# A nanobody against TnpV

Our target is TnpV, a transposon-encoded protein from Thomasclavelia cocleata, or possibly one domain of it.

Target sequence: MINKDNTNNKIQFEKIGDIYYPVFNDMQPSLGFYAKKRKEYLKKYYPHQYVQLLKDKQYKKRLFILNCYCEQLYQKRKEKILKRYTTISKTQLKNISTEIQMNTLNEYVYQTKEVIFDGKDFKISE

The site is mostly helical. It offers basic R77, K80 and R84, acidic E99 and E107, nonpolar I81, I96 and M102, several polar side chains, and Y85 in a loop.

Our starting nanobody has no reliable predicted pose: QVQLVESGGGLVQAGGSLRLSCAASGIKFRYLTMAWYRQDPGKQRALVARIGNLGFTYYDDSVKGRFTISRDNAKNTVHLQMNSLKPEDTAVYYCNAEDLARDEDYWGQGTQVTVSS

Structure prediction before any mutation:
């Protein structure tokens, strides 16, 4: 286990909504696939919004939480859909997985407004 | 309220065709996974065909090449074209909508398909 401070690298968990997440710290090297896609999307299409968000000390943590949620949601949706098939080809599996991933990206990542986790669901800010 | 209304069922001779339709209301259709299930007496509903919101399809092996699922997002409808029907295709067919964002399923009332020899 990794402690949060620089002298102890134990991983601690916190509850956000009904889900336990690893505690975020500034020394984490990667925020994950969905966080990367969110940053790329804002940087390319909404650079002024992106610059303002970089000034927010909590932005990196919010990206990490968003990524963790999206990864869990992707796996949950994939498992739920796959239970409905008697047989599935490799091509069909790739297509369905791509569809679930794109839906997750469109719902939570490719959004013009900031998406906020309220403990249960992500909401578009305002 | 969410409603799924099936139509197009009925009695048909073996080798014939039917086109089932399902009209959805009260929900954002373009984000749903739509499907047709069948139910035999005393059994659980079984997936026949599925179409996702991006248009990717799945068919049970027993209906491949004979059935075609399609969707019309402008009209909020899903269809099942059933060709080369066999007596074993006789069942109650249900329209299903899955809303993955809300983790909810919606079901129609079912439509009887009967294929006589």
């Amino acid at each position: 286990m990794i402690n949060k401070d620089n002298t102890n690298n134990k991983i601690q968990f916190e509850k956000i909504g009904d889900i336990y997440y690893p505690v975020f710290n500034d020394m984490q090297p990667s925020l994950g696939f969905y966080a990367k896609k969110r940053k790329e999307y804002l940087k390319k299409y909404y650079p002024h919004q992106y610059v303002q968000l970089l000034k927010d000390k909590q932005y990196k943590k919010r990206l990490f939480i968003l990524n963790c949620y999206c990864e869990q949601l992707y796996q949950k949706r994939k498992e739920k859909i796959l239970k409905r098939y008697t047989t599935i080809s490799k091509t069909q599996l790739k297509n369905i997985s791509t569809e679930i991933q794109m839906n997750t990206l469109n719902e939570y990542v490719y959004q013009t407004k900031e998406v906020i986790f309220d403990g249960k669901d992500f909401k578009i800010s305002e | 309220q969410v409603q799924l209304v099936e139509s197009g069922g009925g009695l048909v001779q073996a080798g014939g065709s039917l086109r089932l339709s399902c009209a959805a209301s009260g929900i954002k259709f373009r984000y749903l996974t739509m499907a047709w299930y069948r139910q035999d007496p005393g059994k659980q509903r079984a997936l026949v065909a599925r179409i996702g919101n991006l248009g990717f399809t799945y068919y049970d092996d027993s209906v491949k090449g004979r059935f075609t699922i399609s969707r019309d997002n402008a009209k909020n409808t899903v269809h099942l074209q059933m060709n080369s029907l066999k007596p074993e295709d006789t069942a109650v067919y249900y329209c299903n909508a899955e809303d993955l964002a809300r983790d909810e399923d919606y079901w129609g009332q079912g439509t009887q398909v009967t294929v006589s020899s």

Every structure and binding outcome here is computed, not measured. Numbering runs sequentially along each chain, not by an antibody scheme. Mutations are always in the binder, and each variant is built on and compared with the best design so far, the template.

## CDR3 and the basic helix

We begin with E98->Y and L100->I in CDR3, and predicted affinity increases. A pose emerges, with binder Y98 against target I81 and R84, and binder I100 against target R77, I81 and I100. Both probably cover nonpolar surface, including the arginine stems, though we cannot divide the credit. This becomes the template.

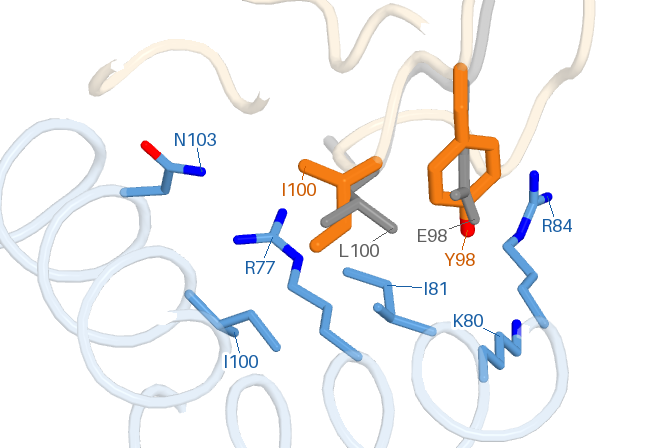
E98->Y and L100->I beside target R77, I81, R84 and I100, with old side chains gray, new ones orange and target residues blue. Only one of the repeated predictions is pictured each time, with dashes for its possible hydrogen bonds; the text goes by what most predictions agree on, which may be fewer bonds.

## Around Y85 and E99

Next come Y58->Q in CDR2 and D105->A in CDR3. The computed verdict is a large loss, with no reliable pose. Binder Y58 lies against target Y85 and Q92 in the template, and binder D105 pairs with target R84. Losing either the ring or the charge could be responsible.

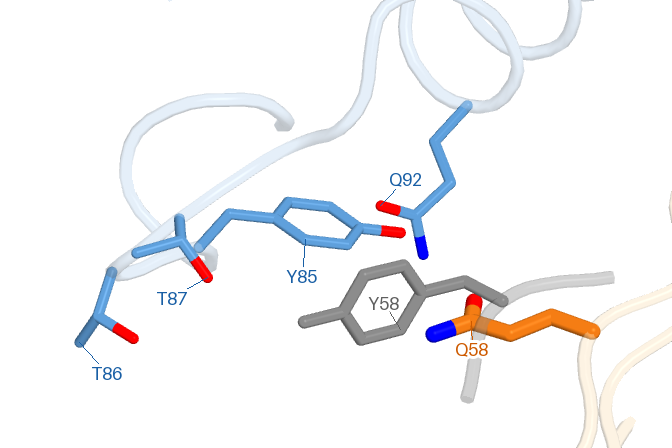
Y58->Q near target Y85, T87 and Q92.

By the model's reckoning, R50->W in CDR2 makes a weaker binder, and its placement becomes uncertain. The arginine rests on target Y85, hydrogen-bonds to it and forms a salt bridge with target E99. Tryptophan offers bulk but no charge, which likely explains the loss.

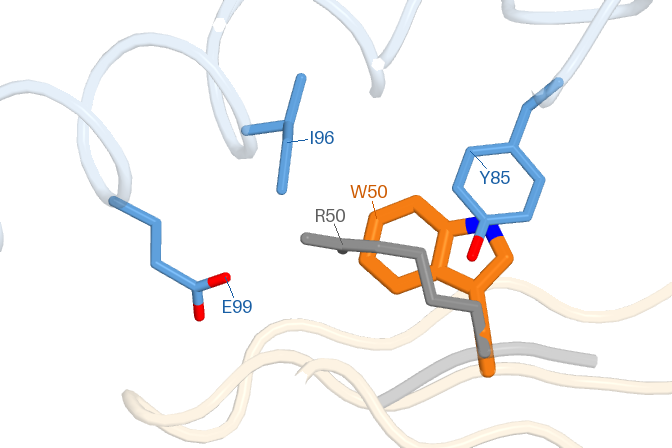
R50->W near target Y85, I96 and E99.

With G52->Y and Y58->F, the complex is predicted to form far less readily, and no clear pose survives. In CDR2, glycine 52 just grazes target E99, so a ring may not fit. Position 58, beside target Y85 and Q92, loses only a hydroxyl, but its effect is not isolated.

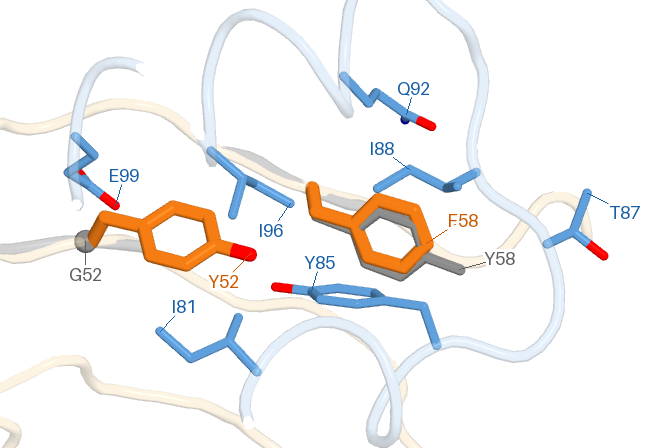
G52->Y and Y58->F laid onto the template's pose, near target Y85, Q92 and E99.

One would expect the variant with R50->F and F56->L to bind far more weakly. It has no dependable pose. The charge facing target E99 is gone again, along with the CDR2 ring that lies across target N95, T98 and E99.

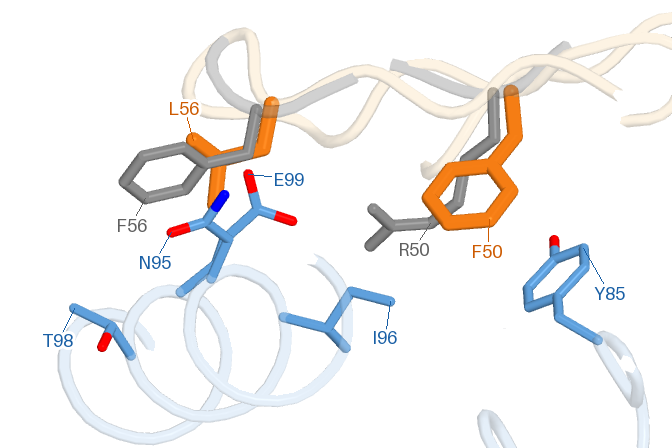
R50->F and F56->L near target Y85, N95, T98 and E99.

## Position 101 and the CDR2 contacts

Following A101->S in CDR3, predicted affinity rises. Alanine only brushes target R77 and E107, whereas serine hydrogen-bonds to E107, and binder I100 now reaches target N103 too. A small hydroxyl seems well matched to that carboxylate. We carry S101 forward.

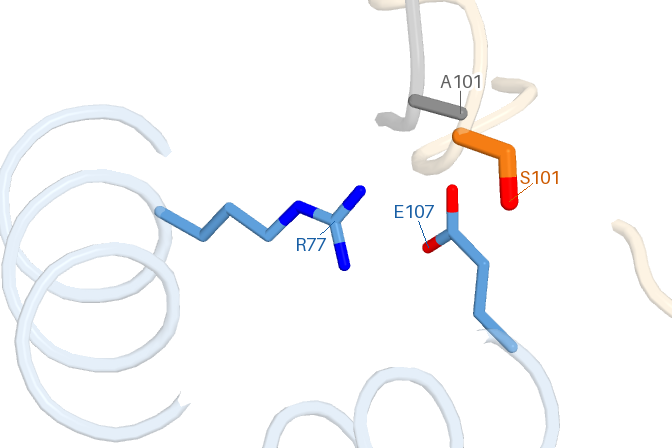
A101->S near target R77 and E107.

For R50->W with G52->Y, the computed verdict is a heavy loss, without a trustworthy pose. The arginine's links to target Y85 and E99 are removed, and two large rings may crowd this part of the interface.

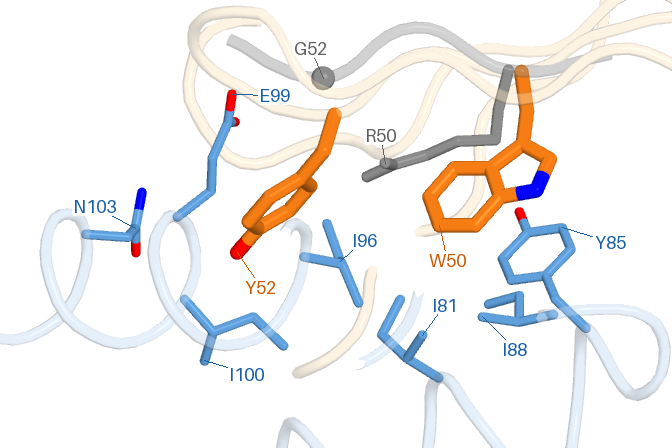
R50->W and G52->Y near target Y85, I96 and E99.

The model rates S101->T a weaker binder. Threonine touches target E107 without serine's hydrogen bond, and binder L54 loses contact with target T98. Perhaps the extra methyl keeps the hydroxyl from pointing the same way.

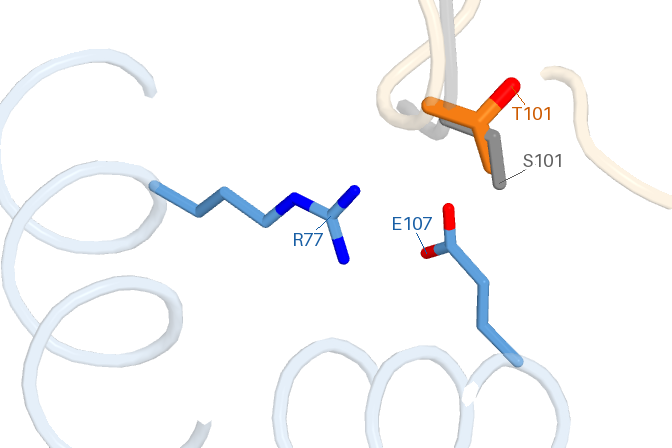
S101->T near target R77 and E107.

With N53->G and D105->E, the complex is predicted to form less readily. Binder E105 keeps the salt bridge to target R84, but glycine gives up CDR2's hydrogen bond to target N103 and only skims E99. Binder S101 gains a hydrogen bond to target R77, yet binder R50 loses its bonds to target Y85 and E99, and framework L47 leaves Y85. That suggests a loosened grip, from either mutation.

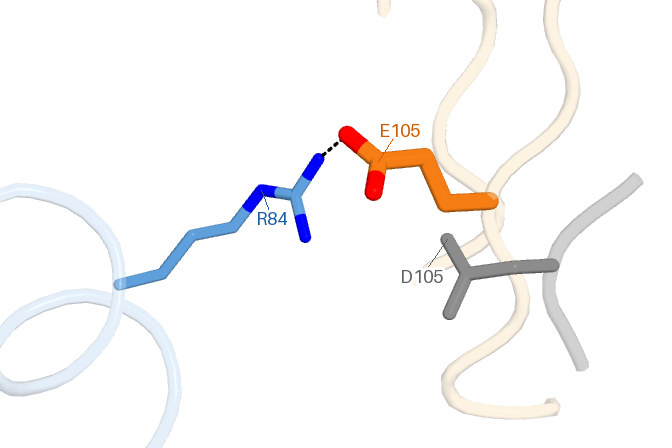
D105->E beside target R84.

We would expect G52->Y with F56->M to bind far more weakly. The pose is again unresolved. The template's F56 rests on target N95 and E99, with a backbone hydrogen bond to E99. Every variant with tyrosine at 52 fares badly, which suggests crowding, though it is never tested alone.

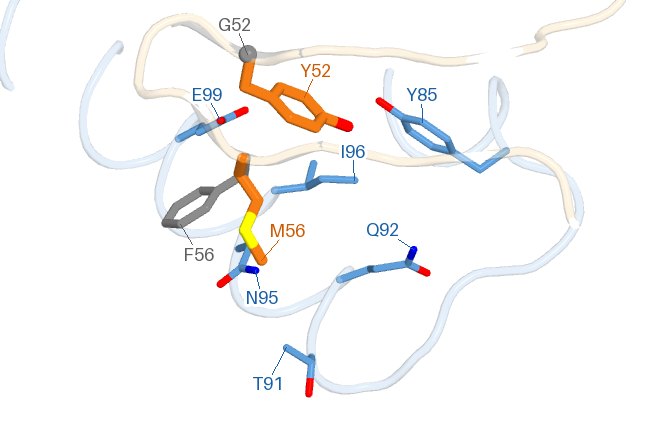
G52->Y and F56->M laid onto the template's pose, near target Y85, N95 and E99.

## Along the E99 helix

After L54->K in CDR2 and I100->E in CDR3, predicted affinity falls. Lysine trades leucine's contact with target T98 for M102 and a backbone hydrogen bond to E99. Glutamate gains a salt bridge to target R77 and a hydrogen bond to N103, but leaves target I100. The new bonds may not repay the cost of taking two charges out of water.

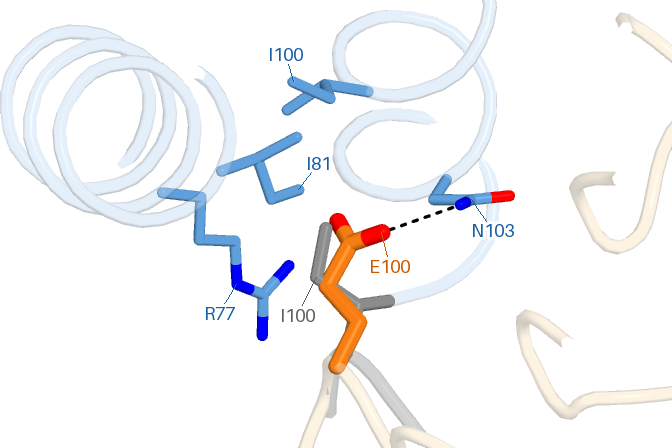
I100->E near target R77, I81, I100 and N103.

For T33->V in CDR1, the computed verdict is a loss. Neither side chain holds a steady target contact, so any effect appears indirect. Binder L54 gains a backbone hydrogen bond to target E99, while binder Y58 loses its bond to the target T87 backbone, and binder I100 slips off target I100 and N103.

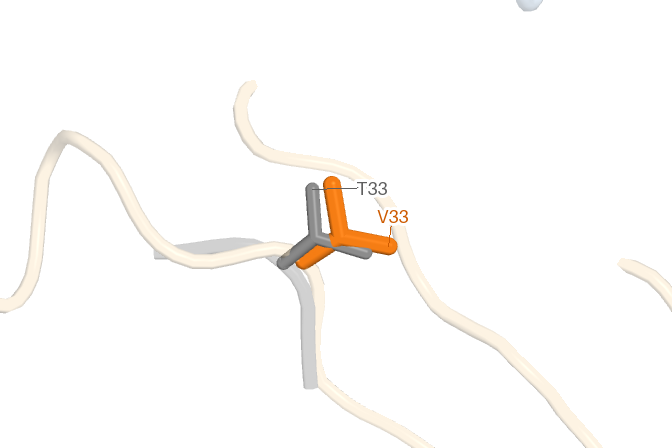
T33->V, with no target residue close enough to draw.

By the model's reckoning, I100->D with S101->Y binds far more weakly. Aspartate abandons isoleucine's packing for a salt bridge and backbone hydrogen bond to target K80. Tyrosine loses serine's bond to target E107 and finds no steady partner, and binder Y98 leaves target I81. The loop seems displaced from its nonpolar footing.

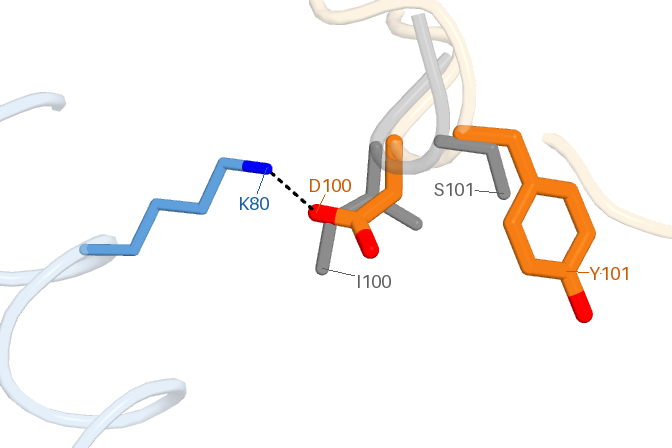
I100->D and S101->Y near target K80, with the old binder laid onto the new pose.

With I100->Q and D105->E, the complex is predicted to form less readily. Glutamine still touches target R77 and I81 and adds a hydrogen bond to N103, but misses target I100. Binder E105 again pairs with target R84. Lost nonpolar packing is plausible, though the longer acid could also be responsible.

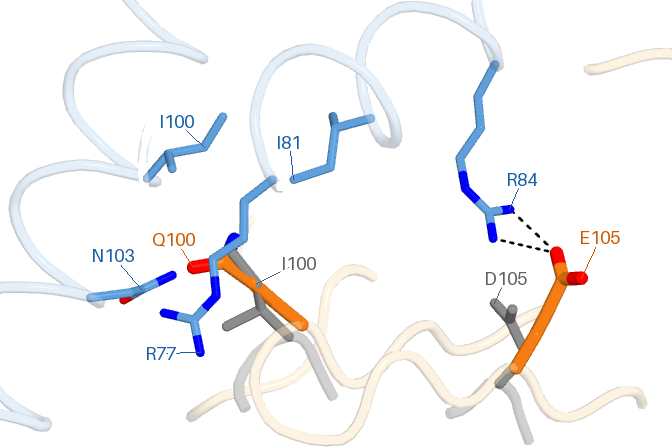
I100->Q and D105->E near target R77, I81, R84, I100 and N103.

One would expect G55->V in CDR2 to weaken binding. Both residues merely graze target E99, but binder L54 loses target T98, binder F56 loses its backbone bond to E99, and binder I100 loses target N103. Glycine may permit a turn that valine strains.

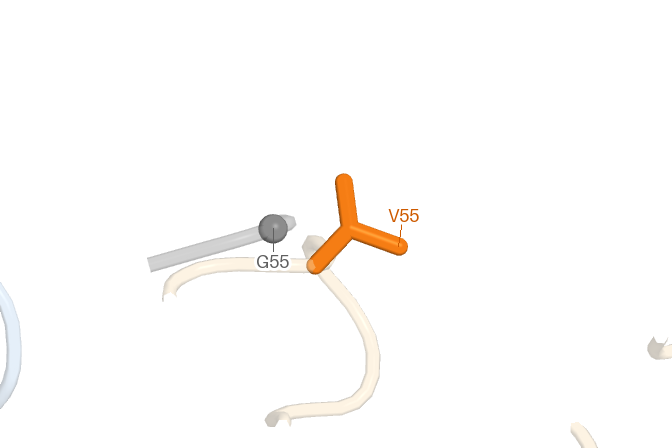
G55->V, with no target residue close enough to draw.

Following L54->Q and S101->L, predicted affinity drops sharply, and no convincing pose remains. Leucine's packing on target T98 and E99 goes, as does the hydroxyl that bonds to target E107. Either could matter.

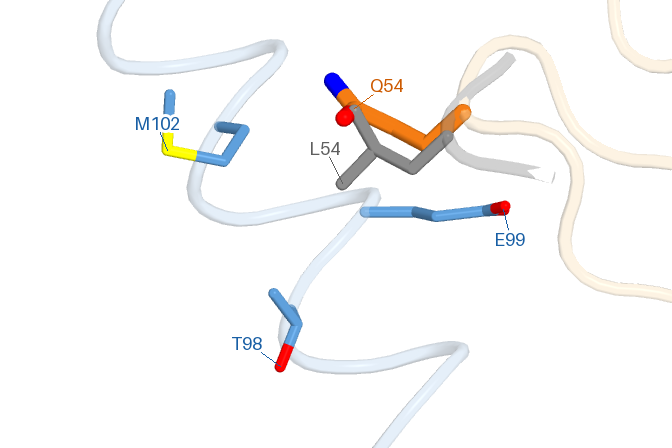
L54->Q near target T98, E99 and M102.

## The Y85 loop

For T33->V with Y58->M, the computed verdict is a gain. Binder V33 lightly touches target I81 and Y85. Methionine gives up tyrosine's bond to the target T87 backbone and nestles against Y85 and Q92. Binder Y31 reaches target N106, and binder N53 moves its hydrogen bond from target N103 to the E99 backbone. Since T33->V alone loses on this same template, Y58->M makes the difference, perhaps through a more flexible fit, though it may need the valine. We keep both.

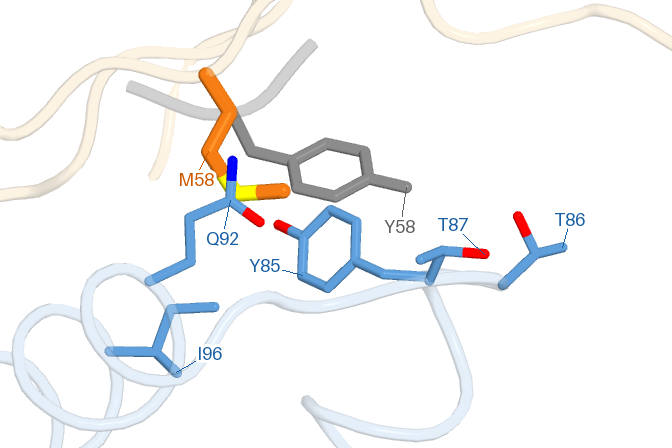
Y58->M near target Y85, T87 and Q92.

## The whole interface

This is our best design, carrying T33->V, Y58->M, E98->Y, L100->I and A101->S. It is predicted to bind far better than the start, with moderate confidence in its interface.

Final sequence: QVQLVESGGGLVQAGGSLRLSCAASGIKFRYLVMAWYRQDPGKQRALVARIGNLGFTMYDDSVKGRFTISRDNAKNTVHLQMNSLKPEDTAVYYCNAYDISRDEDYWGQGTQVTVSS

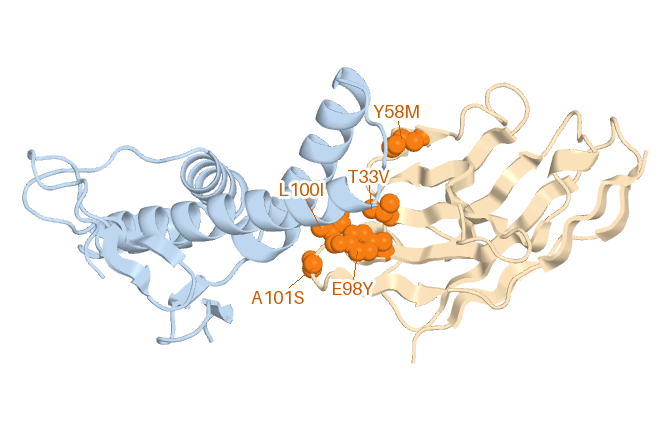
The final complex, with the target pale blue, the binder pale orange and the mutated side chains as orange spheres.

So what does this target want? In CDR3, the predictions favor an aromatic at 98 and a branched nonpolar residue at 100 over target I81 and the neighboring arginines. They favor a small hydroxyl at 101 for target E107 and N103. The acids at binder 103 and 105 pair with target K80 and R84.

In CDR2, they favor arginine at 50, linking target Y85 and E99, and methionine at 58 against target Y85 and Q92, with valine at 33 in CDR1. Binder N53, L54 and F56 line the E99 helix and look worth keeping, although each is changed only alongside another mutation.

The predictions argue against aromatics at 50, bulk at glycines 52 and 55, anything larger than serine at 101, and polar or charged residues at 100, even ones that make new bonds.